# Side-chain preferences of a nanobody modelled against a BRCT domain protein

The target was a BRCT domain-containing protein from Rhodoferax, and the sequence used may represent only one domain of it. The site combined helices and loops near the amino terminus with a second surface, formed by central residues and the carboxy-terminal tail.

Target sequence: MLSPKLLRILRSKSPFTEDQISQLTENDGWNWVYTNLSPRKQKQSGSEICFTGFGINDKAELSLKAAEAGLHVVGSVTKGLVFLCVGENPGYSKIAKAQDQNVQLLDAPQFLNLIETGELP

Starting nanobody (VHH): EVQLVESGGGLVQAGGFLRLSCELRGSIFNLRAVAWFRQAPGKEREFVAGMNGDGNTFEFVKGRFTISRDNAKSTVYLQMSSLKPEDTAIYFCARAGGSFRELPLESFRYWGRGTQVTVSS

This is the structural model for those sequences.
Amino acid sequence: MLSPKLLRILRSKSPFTEDQISQLTENDGWNWVYTNLSPRKQKQSGSEICFTGFGINDKAELSLKAAEAGLHVVGSVTKGLVFLCVGENPGYSKIAKAQDQNVQLLDAPQFLNLIETGELP
Amino acid sequence: EVQLVESGGGLVQAGGFLRLSCELRGSIFNLRAVAWFRQAPGKEREFVAGMNGDGNTFEFVKGRFTISRDNAKSTVYLQMSSLKPEDTAIYFCARAGGSFRELPLESFRYWGRGTQVTVSS
């Protein structure tokens, strides 16, 4: 049957019932764990976000959080930009361009709530 | 508010096909895991198929059910083939509300109303 370590992980961290766990092979179980519970390098598929008005360290930290959450961080207001996250000293040309394109503007607290909950402000 | 709207259920003969749809509203589509669950009368709700924020999939019903998505429509699909009477259930679409690293059933905080699938012999 499944190894004790895999059983503990599936029982605590998966949506599977006990009956479903009993039907898994060791390989299928570890494959689920690896693909769904491990941190992964970001694939290019997420909505685009740009950060403006942050210091270098803050921007880097926020950008990492965005990438981990599945957003695609871009350095400019592209044609496909979905969010512009605005800090204390924003680039006003970026704001104007984003407004012209009806991009959703966020502050940092709104961004952090968005990536935690998935709810739009 | 986050909303999940299922459609595509109905009555189908054994061996038949159905495609269920789940439209996600009020949230960024690919930030959190989305999964299909089902519940037959007198049985506990069980996992059917899921897709995490990175787009990786897991289908529990071997070789018969496939999950996919259309990002432009914010819609997740469950393609069901070779349907059997034992697949008769209410099918629910659900979305995780928290960390993608832990996906127990209770982490799925947003649920659709469900769509009935009935497979006749």
């Amino acid at each position: 049957m499944l190894s004790p370590k895999l059983l503990r992980i599936l029982r605590s961290k998966s949506p599977f019932t006990e009956d479903q766990i009993s039907q898994l092979t060791e390989n299928d179980g570890w494959n689920w764990v690896y693909t769904n519970l491990s941190p992964r390098k970001q694939k290019q598929s997420g909505s685009e976000i740009c950060f403006t008005g942050f210091g270098i360290n803050d921007k880097a930290e926020l950008s990492l959080k965005a990438a981990e959450a599945g957003l695609h961080v871009v350095g400019s207001v592209t044609k496909g930009l979905v969010f512009l996250c605005v800090g204390e000293n924003p680039g006003y040309s970026k704001i104007a361009k984003a407004q012209d394109q009806n991009v959703q503007l966020l502050d940092a607290p709104q961004f952090l709530n968005l990536i935690e909950t998935g709810e739009l402000p | 508010e986050v909303q999940l709207v299922e459609s595509g259920g109905g009555l189908v003969q054994a061996g038949g096909f159905l495609r269920l749809s789940c439209e996600l509203r009020g949230s960024i589509f690919n930030l959190r895991a989305v999964a299909w669950f089902r519940q037959a009368p007198g049985k506990e709700r069980e996992f059917v198929a899921g897709m995490n924020g990175d787009g990786n999939t897991f289908e529990f019903v071997k070789g018969r059910f496939t999950i996919s998505r259309d990002n432009a429509k914010s819609t997740v699909y469950l393609q069901m083939s070779s349907l059997k009477p034992e697949d008769t259930a209410i099918y629910f679409c659900a979305r995780a509300g928290g960390s993608f690293r832990e996906l127990p059933l209770e982490s799925f905080r947003y649920w659709g109303r469900g769509t009935q699938v009935t497979v006749s012999s």

All structures and binding outcomes described here were predictions, with no experimental affinity measurements behind them. Residues are numbered sequentially along each chain, without an antibody numbering scheme.

In the starting model, the binder's framework residues Phe37, Phe47 and Phe60, with Phe58 of the CDR2 loop, covered a target patch that included Pro15, Phe16, Leu24 and Trp32. CDR1 met the target's tail, and CDR3 lay against its Lys13. A script chose the mutations, and each variant was built from the running best and compared with it.

## CDR1 and the target's tail

Histidine in place of Leu31, together with tryptophan in place of Arg32, left the modelled interface about as good as before. Leu31 had rested on target Ala69 and Leu71, whereas histidine lay against target Gly46 and hydrogen-bonded to the Ser47 backbone. Tryptophan exchanged the arginine's bonds to the target backbone at Ile115 and Glu116 for packing on Ile115 and Gly118. Gains and losses may have cancelled, and the starting design was retained.

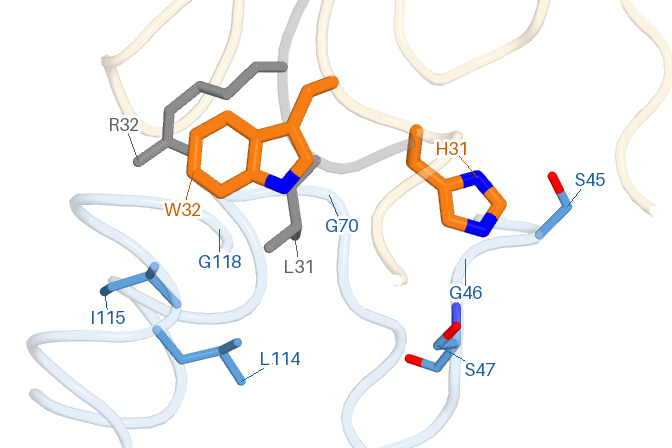
Histidine in place of Leu31 and tryptophan in place of Arg32, with old side chains gray, new ones orange, and target residues, including Gly46, Ser47 and Ile115, blue. Only one of the repeated predictions is pictured each time, with dashes for its possible hydrogen bonds; some don't hold up in repeat predictions, and the text doesn't count them.

## CDR3 and the amino-terminal region

With arginine in place of Leu105, predicted binding was essentially unchanged. Like the leucine, the arginine only grazed the target loop at Ser14 and Pro15, forming no hydrogen bonds there, and it was not kept.

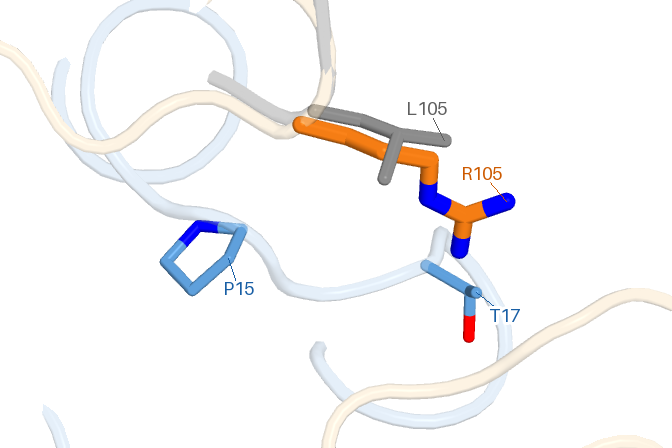
Arginine in place of Leu105, beside target Pro15 and Thr17.

Asparagine in place of both Leu103 and Leu105 made no appreciable difference to the modelled interface and was set aside. Binder position 103 lost its backbone bond to target Lys13 and its packing on Trp32, while position 105 remained peripheral. The contacts did not explain why these losses cost so little.

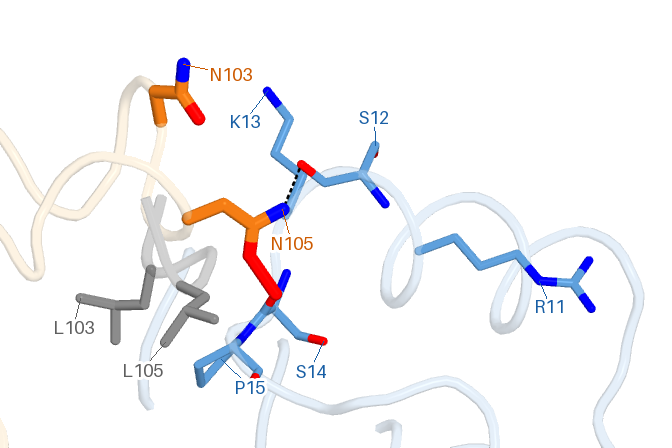
Asparagine in place of Leu103 and Leu105, near target Ser12 to Pro15, with the old binder overlaid on the new pose.

Tyrosine in place of Glu102 improved the modelled interface, and this variant became the running best. The glutamate had formed a salt bridge with target Lys13. Tyrosine instead packed against target Trp32 and Asn36, and its backbone hydrogen-bonded to Asn36. An aromatic ring against this helix was plausibly worth more than an ion pair competing with water.

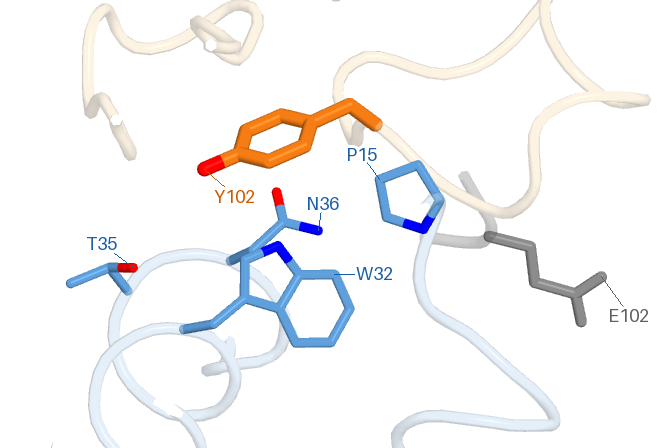
Tyrosine in place of Glu102, near target Trp32 and Asn36, with the old binder overlaid.

A variant with leucine in place of Phe100 was expected to bind about as well as the running best, which stood. Packing moved from target Arg40 to Ala69, and binder Tyr110 gained a bond to the backbone of target Thr117. Neither hydrophobic side chain appeared to be preferred.

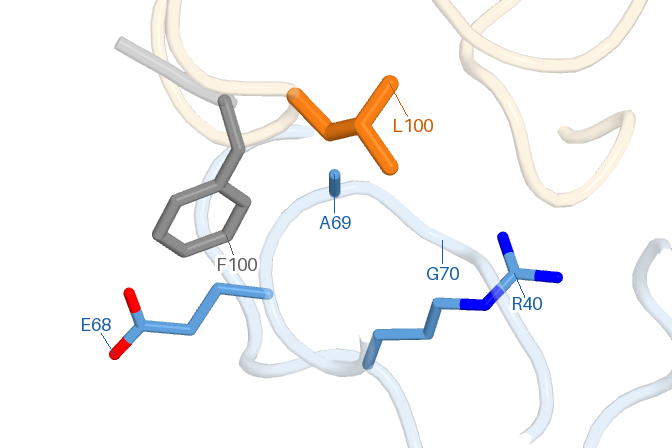
Leucine in place of Phe100, with target Arg40 and Ala69.

With tryptophan in place of Phe100 and tyrosine in place of Pro104, the modelled interface deteriorated, and both were discarded. Tyrosine preserved the proline's contact with target Lys13 and added Leu37, but tryptophan lost target Arg40 without finding a stable partner. New contacts elsewhere did not compensate, and neither mutation could be blamed individually.

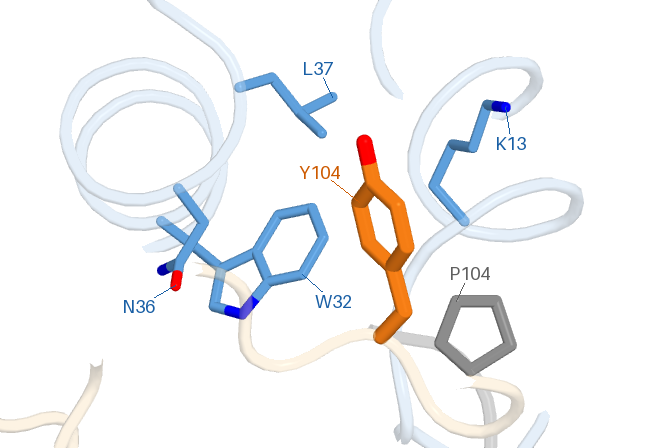
Tyrosine in place of Pro104, near target Lys13 and Leu37, with the old binder overlaid.

Leucine in place of Arg101, combined with tryptophan in place of Leu105, was expected to give a weaker binder and was not adopted. Arg101 had hydrogen-bonded to the target backbone at Asn36 and Ser38, which a leucine side chain cannot do. The binder shifted, leaving its Leu101 at the fringe of target Ala69 and Gly70 and its Trp105 against target Leu37. Either the lost bonds or the added bulk could have been responsible.

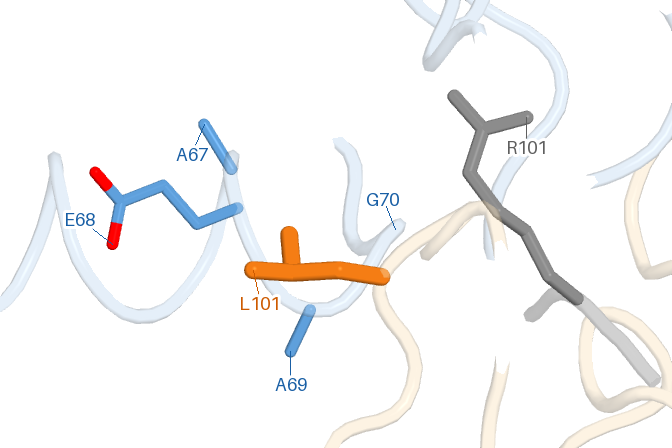
Leucine in place of Arg101, near target Ala69 and Gly70, with the old binder overlaid.

Isoleucine in place of Pro104 and arginine in place of Leu105 gave a variant expected to be a stronger binder, and both were carried forward. Packing at binder position 104 moved from target Lys13 to the hydrophobic Leu37. Where leucine had only brushed target Pro15, arginine packed against it, bonded to the backbone of target Arg11 and Ser14, and paired its own backbone with that of Lys13. Because arginine alone had not helped the starting design, its fit probably depended on the binder's Ile104, Tyr102 or both.

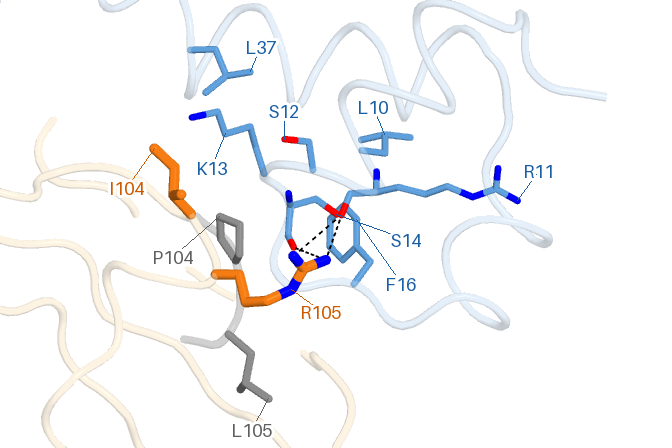
Isoleucine in place of Pro104 and arginine in place of Leu105, near target Arg11, Lys13, Ser14 and Leu37, with the old binder overlaid.

## The three loops across both target surfaces

The modelled interface held level with proline in place of Gly26 in CDR1 and tyrosine in place of Phe58 in CDR2, so neither was retained. Proline, which has no backbone amide hydrogen, traded a backbone bond with target Glu119 for packing along the tail. Tyrosine stayed on target Phe16 and Trp32 and bonded to the Asp28 backbone, but lost Leu24.

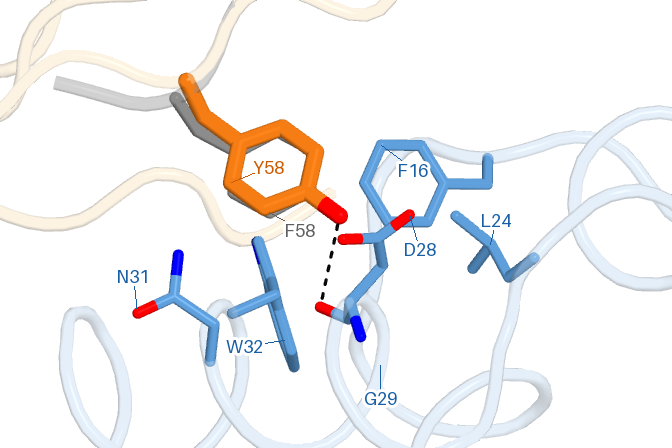
Tyrosine in place of Phe58, among target Phe16, Leu24, Asp28 and Trp32.

In CDR3, arginine in place of Phe100 and asparagine in place of Ser107 improved the modelled interface, giving a new running best. Phe100 by then had no stable target contact, whereas arginine hydrogen-bonded to the backbone of target Glu68. Binder position 107 had no lasting contact before or after, and some CDR1 contacts were lost. The long, hydrogen-donating arginine was thus the likelier contributor, although it was not tested alone.

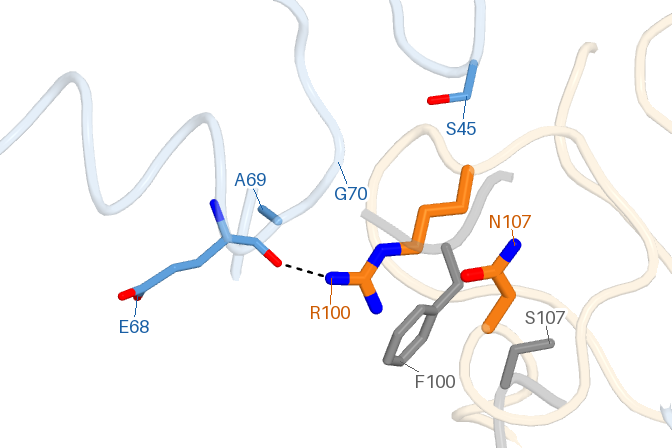
Arginine in place of Phe100 and asparagine in place of Ser107, with target Ser45, Glu68 and Ala69.

Alanine in place of Phe29, in CDR1, left predicted binding much the same and was not kept. The ring had occupied a hydrophobic target patch at Phe83, Leu114 and Gly118, which alanine did not engage. New backbone bonds from binder Gly26 and Ile28 to the target's tail may have offset the loss.

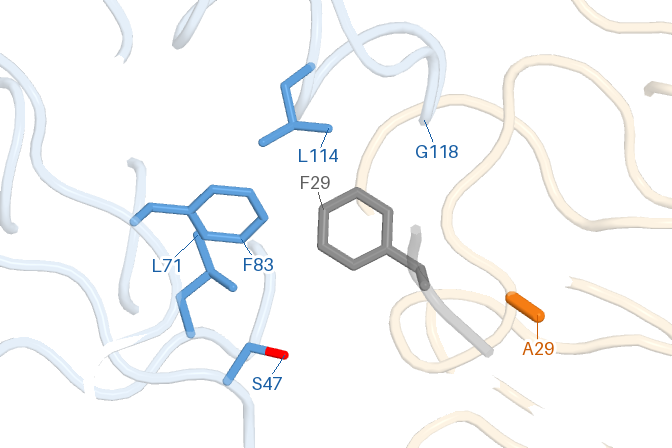
Alanine in place of Phe29, with target Phe83, Leu114 and Gly118.

Isoleucine in place of Phe29 was likewise neutral in the model, and phenylalanine stayed. The same packing disappeared, along with a salt bridge from binder Arg109 to target Glu116, but this time nothing replaced it. The simpler inference from both variants was that the ring contributed little.

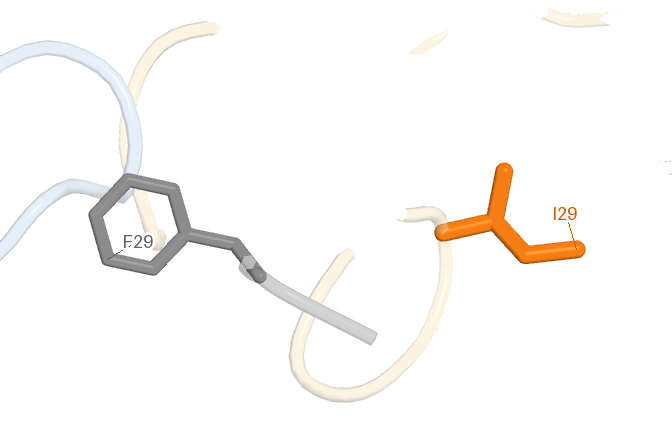
Isoleucine in place of Phe29, with the old binder overlaid and no target residue near enough to draw.

## Along the CDR3 loop

Tyrosine in place of Arg100 and methionine in place of Arg105 were expected to make a weaker binder, so both arginines stayed. Tyrosine lost the bond to target Glu68. Methionine retained the backbone pairing with target Lys13 and the packing on Pro15, but could not donate hydrogen bonds to Arg11 or Ser14. This suggested that the arginines' polar tips mattered, without separating their contributions.

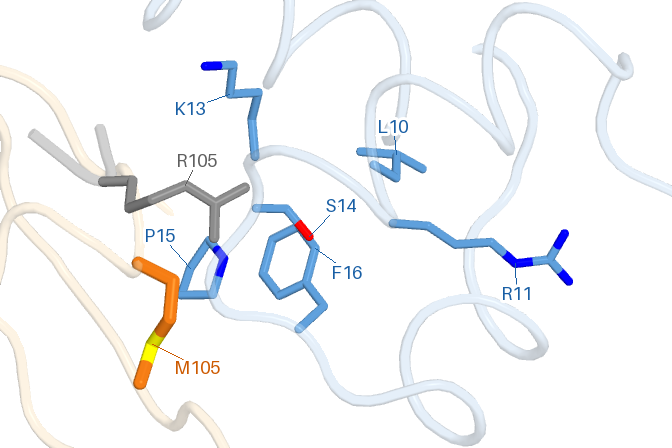
Methionine in place of Arg105, beside target Arg11, Lys13, Ser14 and Pro15.

With lysine in place of Tyr102, the modelled interface deteriorated, and tyrosine was kept. In the running best it lay against target Asn36 and Lys41, whereas lysine touched only Asn36. Losing the broad ring, and perhaps bringing a positive charge near target Lys41, seemed to outweigh new CDR1 contacts.

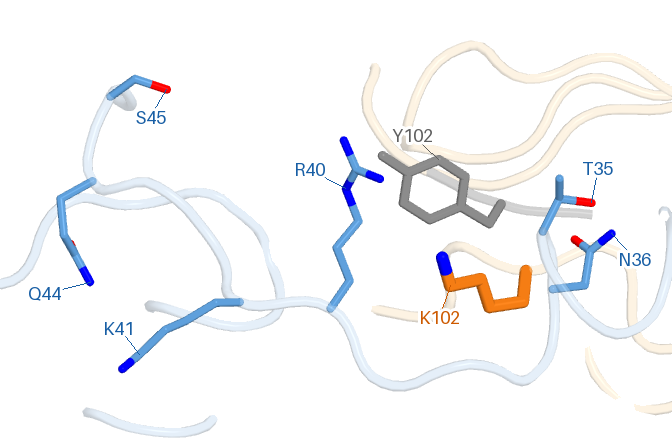
Lysine in place of Tyr102, near target Asn36, Arg40 and Lys41.

The variant with phenylalanine in place of Leu103 was expected to be a far weaker binder and was rejected. Leu103 had packed on target Asn36 while its backbone bonded to Trp32 and Asn36. Phenylalanine settled on target Leu37 instead, and the pose shifted: binder Ile104 lost its own contact with that leucine, and binder Arg105 lost its bond to target Arg11. Since the smaller asparagine had been tolerated, albeit in the starting design, ring bulk was the probable cause.

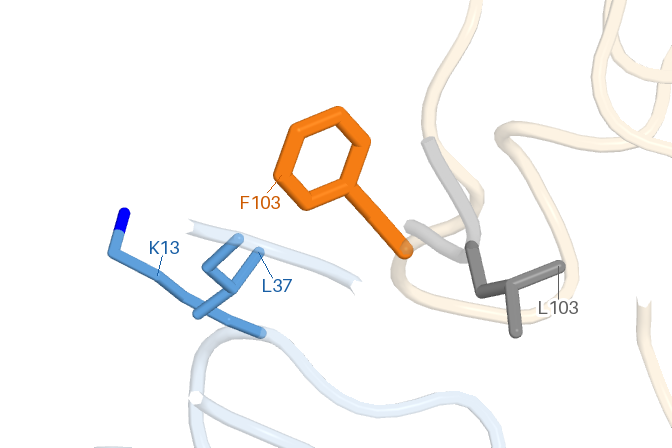
Phenylalanine in place of Leu103, near target Lys13 and Leu37, with the old binder overlaid.

Proline in place of Gly98 had little net effect on the modelled interface and was not carried forward. Glycine had scarcely reached target Ala69, while proline rested on target Leu114. Binder Arg95 gained a salt bridge to target Glu119 as binder Arg109 lost one to target Glu116, apparently an even exchange.

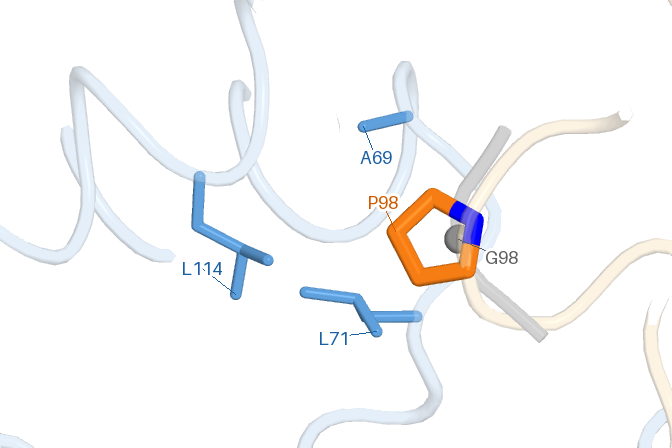
Proline in place of Gly98, near target Ala69, Leu71 and Leu114, with the old binder overlaid.

## CDR2 together with CDR3

Serine in place of Asn56 and phenylalanine in place of Arg100 caused the modelled interface to deteriorate, and the running best stood. The shorter serine only skimmed target Thr35, on which asparagine had packed, and binder Asn52 lost its bond to target Asn36. Phenylalanine gave up the bond to target Glu68. This again pointed to a useful arginine, although the CDR2 mutation may have shared the cost.

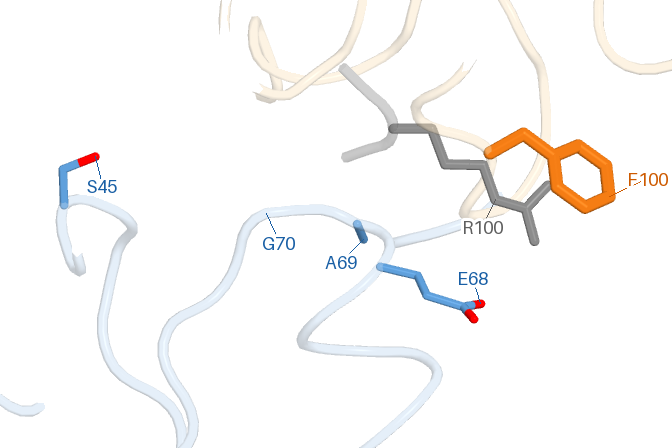
Phenylalanine in place of Arg100, with target Ser45, Glu68 and Ala69.

With leucine in place of Asn52 and serine in place of Arg101, the nanobody was expected to be a weaker binder, and neither mutation was adopted. Leucine touched target Thr35 but could not reproduce the asparagine's hydrogen bonds to Thr35 and Asn36, and binder Asn56 and Phe58 also lost contacts. Arg101 had only grazed target Ser45 and Gly46, and serine made no stable contact, so the CDR2 mutation was the more plausible cause.

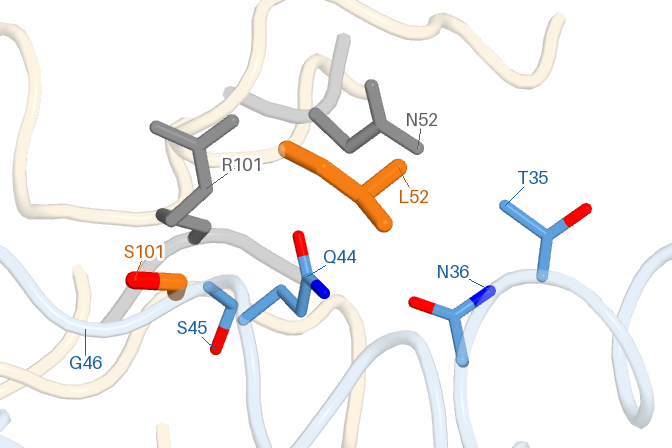
Leucine in place of Asn52 and serine in place of Arg101, with target Thr35, Asn36 and Ser45.

## The interface as a whole

The best design overall carried Arg100, Tyr102, Ile104, Arg105 and Asn107 as its mutations, all in CDR3. It was expected to be a far stronger binder than the starting nanobody, although its interface was predicted with only moderate confidence.

Final sequence: EVQLVESGGGLVQAGGFLRLSCELRGSIFNLRAVAWFRQAPGKEREFVAGMNGDGNTFEFVKGRFTISRDNAKSTVYLQMSSLKPEDTAIYFCARAGGSRRYLIRENFRYWGRGTQVTVSS

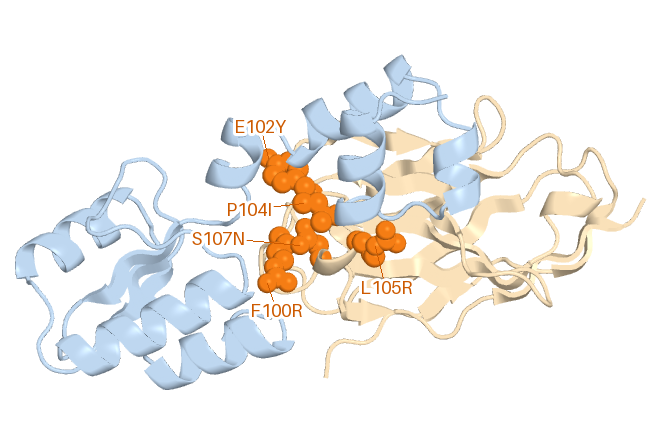
The whole final complex, with the target pale blue, the binder pale orange and the mutated side chains as orange spheres.

The predictions favored a CDR3 that combined packing with hydrogen bonds to the target's backbone. The clearest single-mutation evidence supported tyrosine at binder position 102, against target Asn36 and Lys41, and leucine over phenylalanine at 103. Paired mutations supported an aliphatic residue at 104 against target Leu37, arginine at 105 for the target backbone from Arg11 to Ser14, and arginine at 100 for that of target Glu68. Binder Asn107 had no evident role.

Outside CDR3, the models appeared to favor asparagines at binder positions 52 and 56, beside target Thr35 and Asn36. The binder's phenylalanines at 37, 47, 58 and 60 still covered the patch around target Pro15 and Phe16, though only 58 was varied. CDR1 tolerated the mutations tried without benefiting from them.

The predictions argued most strongly against a bulky ring at binder position 103. They also disfavored glutamate or lysine at 102 and, less certainly, the exchange of hydrogen-bonding side chains at 52, 100 and 105 for hydrophobic or aromatic ones.